The binder covers a broad, mostly helical surface of a bacterial tetratricopeptide repeat protein, where tyrosines and other hydrophobic side chains lie among charged ones. It is a 63-residue minibinder with three helices and a short tail.

Target sequence: MALSLGADLEERFLAIAKRGRTAWLTGDIAEAEHHFLEGWGMIPEPKSAYDYGQMSSYGIAVFYRDTAQFEKAKEWAAMARNTYGEGEASTEYMDELAATIEFESGNLDAAFALFEPQYRKYGRRVFEGHKKEFIDFIKSRKKTG

Starting binder: SSEEIFAAYKEFARLLMEAINNESFEAVLDVRAAIRDFVEENAPLGSDDLDFLNGFLLDGYAP

In silico complex, binder last:
């Protein structure tokens, strides 16, 4: 079971994350990056022992994916694999993240290969939370083989 | 209230982490559905609070 941050540290982490999100929404990508990385730095070592270490590494990968910084997105997705560990569900969750990064970077064969096993295993529920463009891509590849 | 919404946010984050740590992807999908339902029920929230929740919970964004 992952450790929680103490209440004071948790409050500070969430405040920094909110500033990062606000900067992102207003288009200041460099400021957003700074705040998100500062938040990561607040989490005690080993990061993998903490719930916010898992969440922060995942969220940073998503930030880099959604700002088209795909090399960094892949680096932080690897960090997220390290913080989440090697369990079956952890692996499935990380493969899902990796698939979205590959999709956004244009590596469509890799994206399909990473995501299709979860679609096969869990059905349509796996699409919850994903953008329509990605869902359409997966469904199209599945139909045409 | 803002306080209630923030508390719900932290609970969803805890449930998501618990699902993954218990090695149940089915539970992850259940949490994502619950988050979607919560957001839909509370859509008239202030834009900053709603954006924060959506960014953190629905898309897998970090806080």
């Amino acid at each position: 079971m992952a450790l929680s941050l103490g209440a004071d540290l948790e409050e500070r982490f969430l405040a920094i994350a909110k500033r990062g999100r606000t900067a992102w929404l207003t288009g200041d990508i460099a400021e957003a990056e700074h705040h998100f990385l500062e938040g990561w730095g607040m989490i005690p070592e080993p990061k993998s022992a903490y719930d916010y270490g898992q969440m922060s590494s995942y969220g940073i990968a998503v930030f880099y994916r959604d700002t088209a910084q795909f090399e960094k997105a892949k680096e932080w997705a690897a960090m997220a694999r390290n913080t989440y560990g090697e369990g079956e569900a952890s692996t499935e969750y990380m493969d899902e993240l990796a698939a979205t990064i590959e999709f956004e970077s244009g590596n469509l064969d890799a994206a399909f290969a990473l995501f299709e096993p979860q679609y096969r295993k869990y059905g349509r529920r796996v699409f919850e939370g994903h953008k329509k463009e990605f869902i359409d891509f997966i469904k199209s590849r599945k139909k045409t083989g | 209230s803002s306080e209630e919404i923030f508390a719900a946010y932290k609970e969803f984050a805890r449930l998501l982490m618990e699902a993954i740590n218990n090695e149940s992807f089915e539970a992850v999908l259940d949490v994502r559905a619950a988050i979607r339902d919560f957001v839909e029920e509370n859509a008239p929230l202030g834009s900053d609070d709603l954006d924060f929740l959506n960014g953190f919970l629905l898309d897998g964004y970090a806080p």

At the start, helix 1 of the binder runs past target L14, M55, Y84 and Y93. Helix 2 meets target Y122, R125 and E128, while helix 3 and the tail lie near target K18, R21 and G59. All structures and effects here are computed, by comparing predicted interfaces, and none is measured. Each mutant is made from the working design, the best so far, and its substitutions are kept only if it ranks higher.

## Mutant 1: F25W and Y61I

Binder F25, in helix 2, rests against target E92, Y93 and Y122, while Y61 in the tail grazes target G59. The double substitution reduces predicted binding. The tryptophan keeps those neighbours and adds target E96, but binder E26 and L29 both lose target Y122, and the isoleucine makes only glancing contact. The larger ring may crowd helix 2, though either substitution could be responsible.

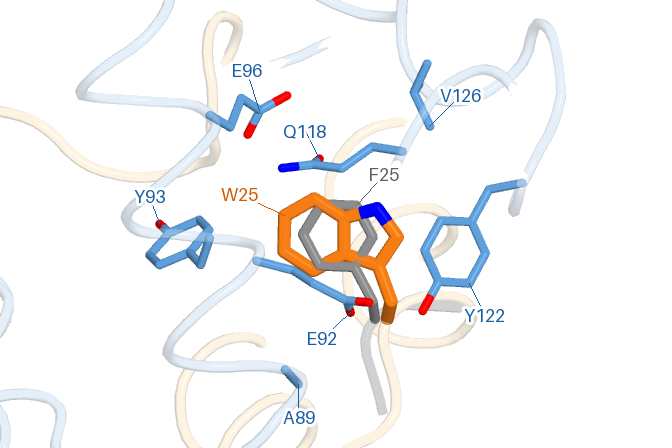
F25W, with the old side chain in gray, the new in orange, and target residues including E92, Y93, E96 and Y122 in blue. Dashes in these pictures mark polar contacts in a single prediction; the text follows the consensus of the predictions, so the two can differ.

## Mutant 2: F56I

Binder F56, in helix 3, lies against target M55. With isoleucine there, predicted binding is unchanged. The smaller side chain finds no lasting partner, which suggests that the ring contributes little in this pose.

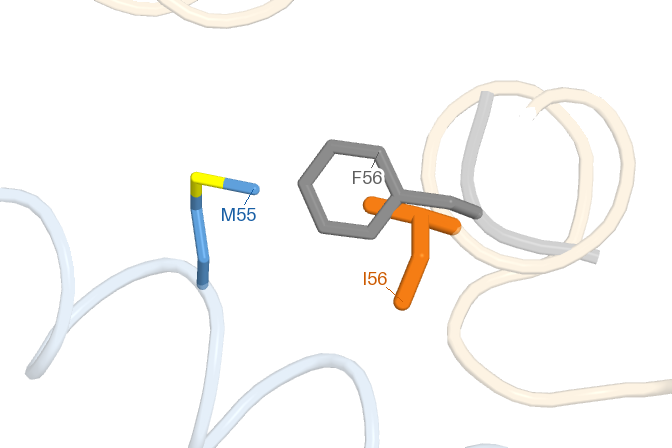
F56I, shown with target M55.

## Mutant 3: G60N and P63V

In the binder's tail, G60 brushes target Y58 and P63 has no settled contact. The mutant ranks level with the working design. The asparagine meets target V62, the valine reaches target F13 and S56, and binder Y61 finds target Y93. The tail may simply be trading one comparable arrangement for another.

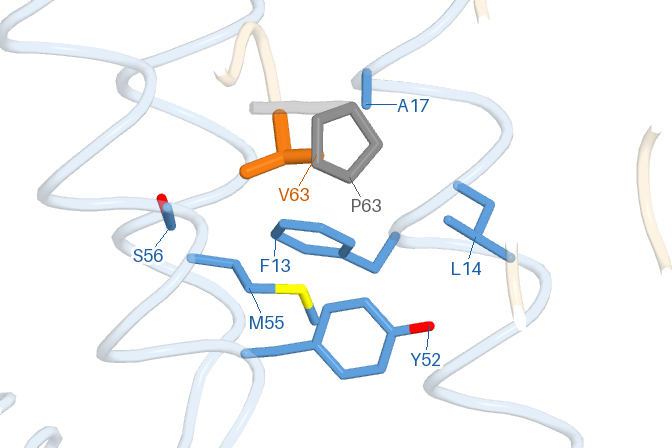
P63V, with target residues including F13 and S56.

## Mutant 4: L45Q and A62S

Binder L45, in helix 2, stays clear of the target, while A62 in the tail sits against target G59. The calculation has no preference between mutant and working design. The glutamine remains uninvolved, but the serine touches target W24 and hydrogen bonds to target D66 and, through its backbone, R21. Binder F56 and Y61 also gain contacts. The new polar bonds may only repay the cost of displacing water.

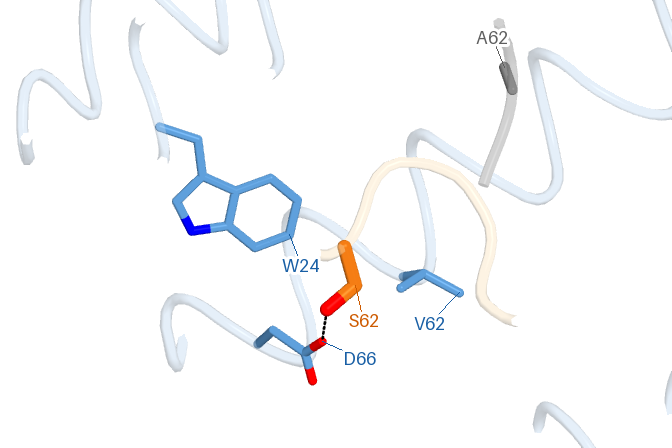
A62S with target W24, V62 and D66, the old binder superposed on the new pose.

## Mutant 5: K10R

Binder K10, in helix 1, skims target E10 and L14. Arginine leaves predicted binding much as it was. It does form a salt bridge with target E10, but such pairs often gain little when water competes for them.

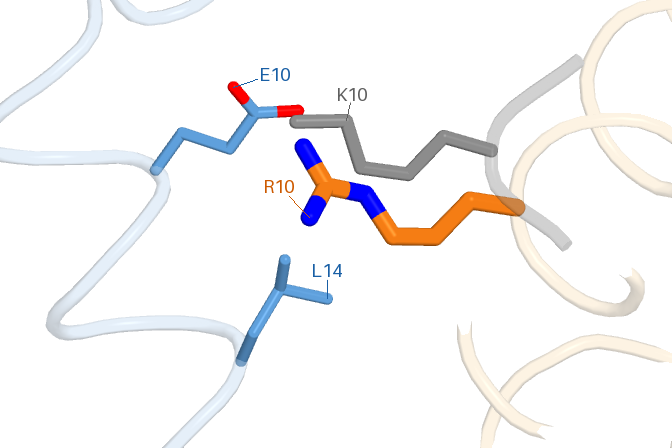
K10R beside target E10 and L14.

## Mutant 6: E26Q

Binder E26, in helix 2, leans on target Y122 and forms a salt bridge with target R125. Removing its charge makes no clear difference to the ranking. Glutamine still meets the tyrosine and hydrogen bonds to the arginine, so a neutral partner seems sufficient.

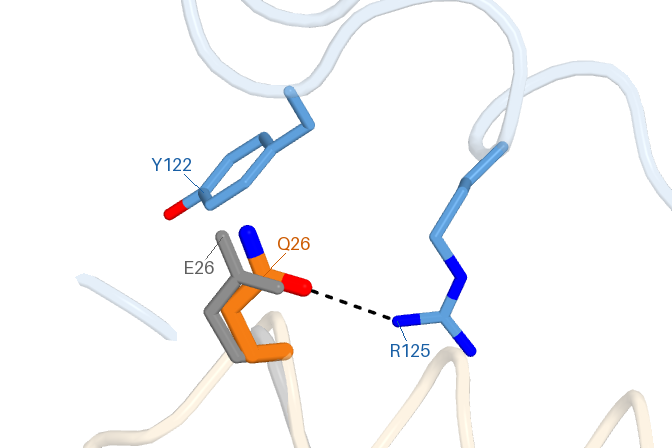
E26Q with target Y122 and R125.

## Mutant 7: K10E

This substitution reverses the charge of binder K10, which lies loosely against target E10 and L14. Predicted binding holds steady. The glutamate only brushes target L14, and nearby contacts shuffle: binder F6 loses target L14 while binder Y9 gains target R21, for example. The charge at this position appears to matter little in this pose.

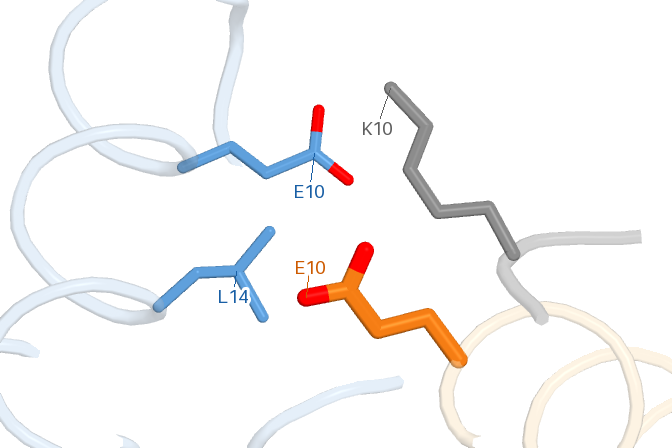
Binder K10E, with the target's E10 and L14.

## Mutant 8: G55S

Binder G55, in helix 3, is just within reach of target R21. Serine is neither favored nor disfavored by the calculation. It has no persistent partner, and the backbone hydrogen bond from binder D51 to target R21 disappears, apparently at little cost.

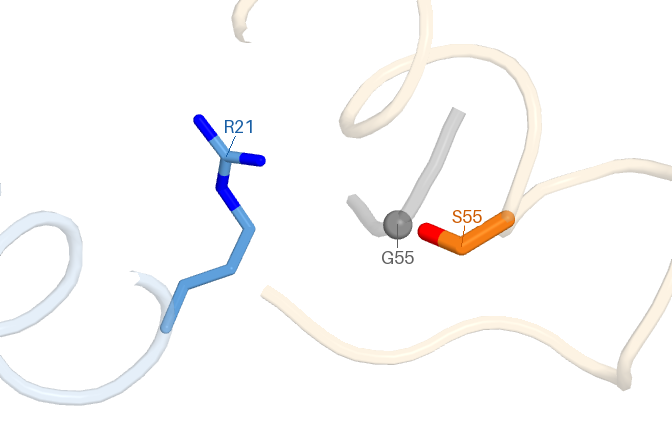
G55S, shown with target R21.

## Mutant 9: F6W and Y61F

Binder F6, in helix 1, contacts target L14, and binder Y61 grazes target G59. Together the substitutions leave the ranking about the same. The tryptophan spans target L14 and K18, and the phenylalanine settles on target M55, while binder D51 loses its bond to target R21. Gains and losses may cancel.

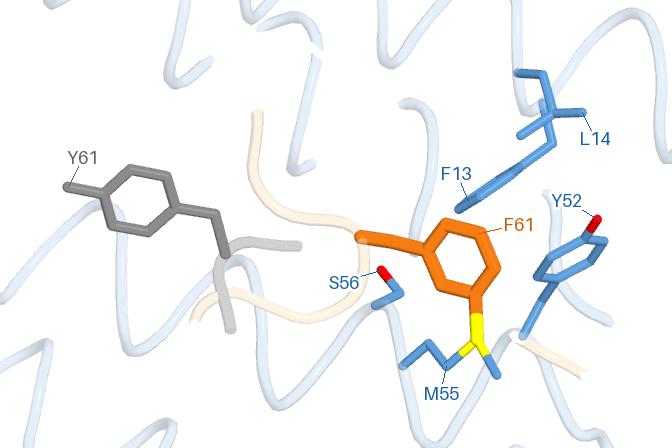
Y61F with target residues including F13, Y52 and M55, the old binder overlaid on the new pose.

## Mutant 10: A62Y

A large ring replaces the methyl group of binder A62, which touches target G59. Predicted binding is unchanged. The tyrosine finds no stable seat, while binder D51 gains a salt bridge to target R21, perhaps offsetting the small contact lost.

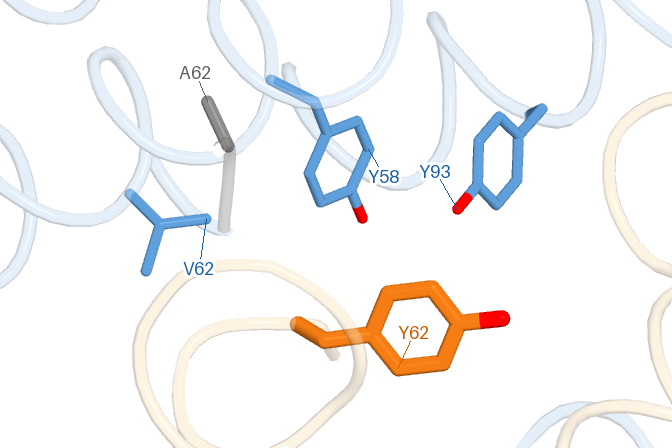
A62Y with target Y58, V62 and Y93, the old binder superposed on the new pose.

## Mutant 11: N21A and F56Y

Binder N21, in helix 1, lightly touches target Q54, and binder F56 rests on target M55. This mutant ranks alongside the working design. The alanine has no lasting contact and the tyrosine only skims target M55, while binder D59 picks up target Y58. As with F56I, loosening the contact with the methionine seems tolerable.

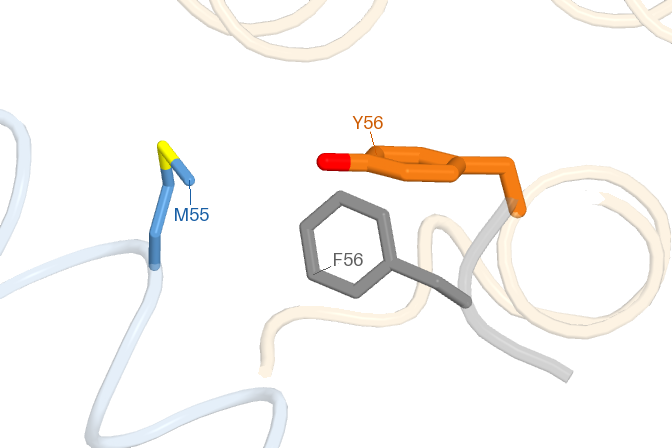
F56Y with target M55, the old binder overlaid on the new pose.

## Mutant 12: S24N and L29V

Binder S24, in the loop before helix 2, grazes target A89. Binder L29, within that helix, nestles among target Y122, R125 and V126, with a backbone hydrogen bond to the arginine. The pair is disfavored by the calculation. Asparagine behaves much as serine did, but valine retains only packing against target R125, and binder E26 loses its salt bridge. Valine is the likelier cause, being shorter and less suited to a helix, although it is not tested alone.

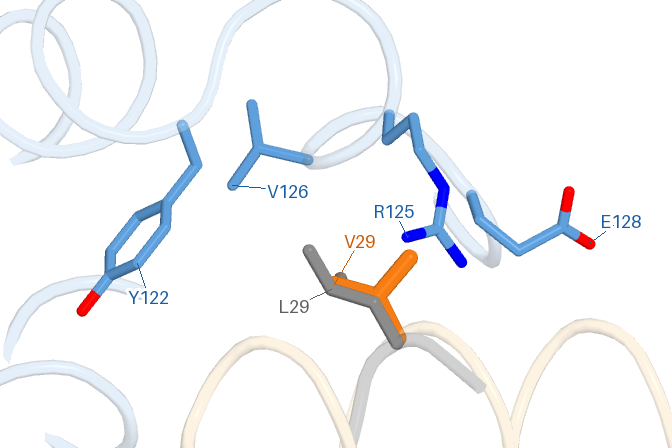
L29V with target Y122, R125, V126 and E128.

## Mutant 13: N22H and E23G

At the end of binder helix 1, N22 has no regular partner, while E23 touches target G87 and hydrogen bonds to the backbone of target E88 and A89. Predicted binding is improved, and both substitutions enter the working design.

The new residues do little directly: histidine brushes target M1, and glycine target A89. However, binder I20 gains a backbone-to-backbone hydrogen bond with target S90, and binder N21 bonds to target Q54, although binder E26 loses its salt bridge. The helix end probably seats itself better, an effect that cannot be assigned to either substitution alone.

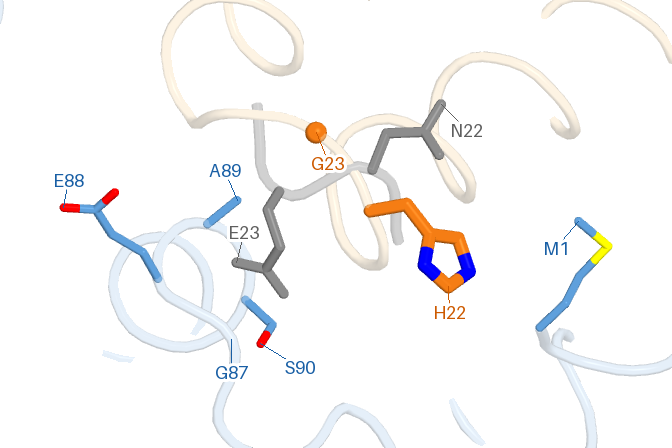
E23G and N22H with target M1, G87, E88, A89 and S90.

## Mutant 14: G23V and L29H

Binder G23 skims target A89, and binder L29 now lies against target R125 and V126, still with its backbone hydrogen bond. The ranking hardly moves. Valine makes no lasting contact, while histidine reproduces the leucine's interactions. That fits the idea that position 29 needs enough reach, which more than one side chain can supply.

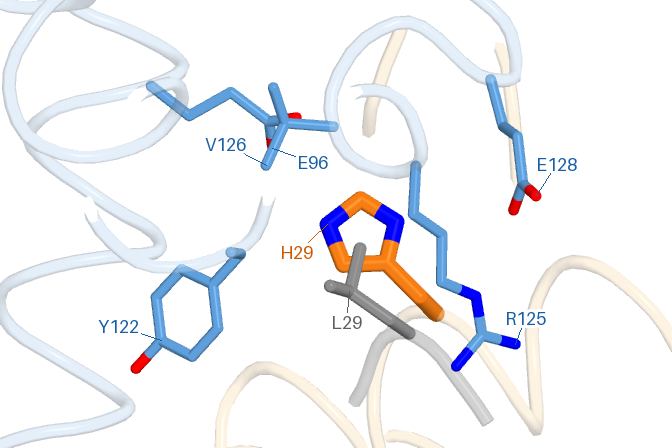
L29H with target residues including R125 and V126.

## Mutant 15: Y61F

In the current working design, binder Y61 occupies a pocket formed by target A17, W24, F36, G59 and I60, and hydrogen bonds to target S56. Without the hydroxyl, the binder is predicted to bind more tightly, and Y61F is carried forward.

Phenylalanine keeps the packing and adds target F13, while binder F25 gains target E96. This largely nonpolar pocket plausibly prefers a ring with no polar group to bury. The same substitution brings no gain in mutant 9, but there it comes with F6W and the ring lies on target M55, so the benefit probably depends on where the tail sits.

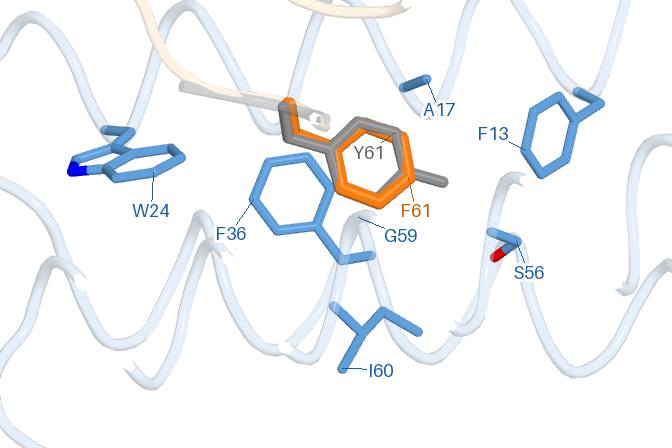
Y61F among target F13, A17, W24, F36, S56, G59 and I60.

## Mutant 16: D59N and P63R

Binder D59, in helix 3, brushes target V62, and the terminal P63 now rests on target R21, W24 and L25. The mutant ranks lower. Asparagine gains target Y58, but the new arginine has no stable contact. Losing the proline's packing, and bringing positive charge toward target R21, may unsettle the tail, though D59N could contribute too. The tolerated P63V in mutant 3 replaces a proline that is not yet engaged.

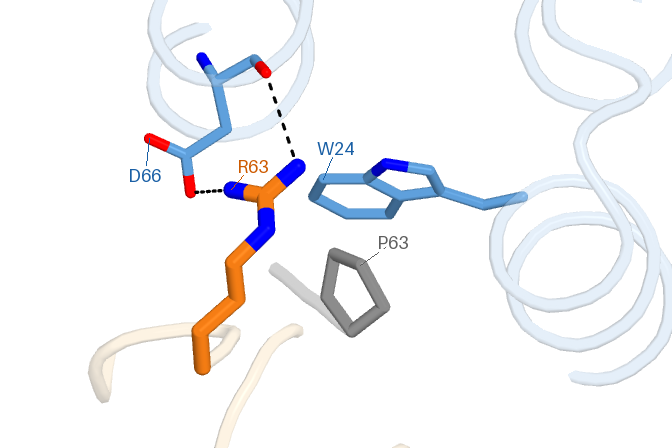
P63R with target W24 and D66, the old binder superposed on the new pose.

## Mutant 17: R36I

Binder R36, in helix 2, lies along target E128 and forms a salt bridge with it. The isoleucine mutant is predicted to bind more weakly. It still touches the glutamate but cannot pair with its charge, which is the likely cost. Farther away, binder Y9, K10 and F25 also lose contacts, suggesting a wider shift.

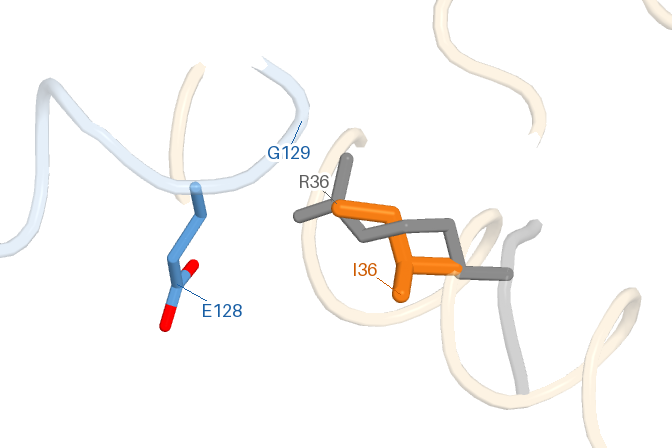
R36I with target E128 and G129.

## Mutant 18: A13K and N54M

Neither binder A13, in helix 1, nor N54, in helix 3, holds a contact with the target in the working design. The calculation favors the pair, and both are kept. Lysine reaches across to form a salt bridge with target D51 and lies against target Y52 and M55, while the new methionine stays off the interface. A hydrocarbon stem with a charged tip suits this mixed patch, making lysine the likelier source of the gain, but no mutant separates the two.

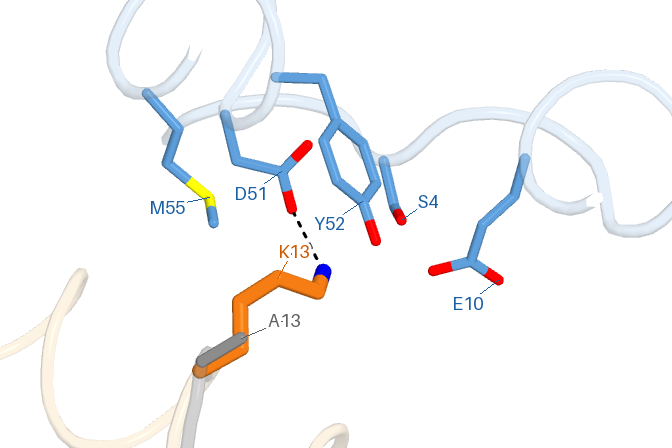
A13K with target residues including D51, Y52 and M55.

## The final design

The best design is mutant 18, which carries A13K, N22H, E23G, N54M and Y61F. It ranks far higher than the start, and its interface is predicted with confidence.

Final binder: SSEEIFAAYKEFKRLLMEAINHGSFEAVLDVRAAIRDFVEENAPLGSDDLDFLMGFLLDGFAP

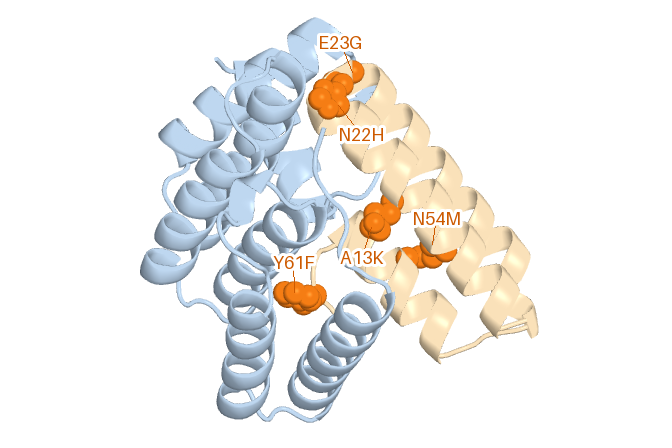
The final complex, with the target in pale blue, the binder in pale orange and side chains that differ from the start as orange spheres.

## What this target wants from a binder

The predictions favor hydrophobic anchors spread along the surface. In the tail, they favor phenylalanine at binder position 61, in the pocket around target A17, W24, F36 and I60, with proline at 63 against target W24. In the final model, binder F6, F52, L53 and F56 gather around target L14, binder M17 and I20 cover target Y84, and binder F25 meets target Y93 and Y122. Position 29 appears to need the reach of leucine or histidine to span target R125 and V126.

Around these anchors, the predictions favor long, positive side chains facing acidic ones: arginine at 36 for target E128 and, probably, lysine at 13 for target D51. Histidine and glycine at 22 and 23 are favored as a pair, accompanied by hydrogen bonds from neighbouring residues to target S90 and Q54.

The calculation argues against isoleucine at 36 and, less certainly because each comes with a second substitution, against tryptophan at 25, valine at 29 and arginine at 63. Changing the charge at 10 or 26 makes little difference in the starting design, and extra contacts alone often leave predicted binding unchanged. Tail substitutions deserve a second look whenever the modelled pose shifts, because the same side chain can then face a different surface.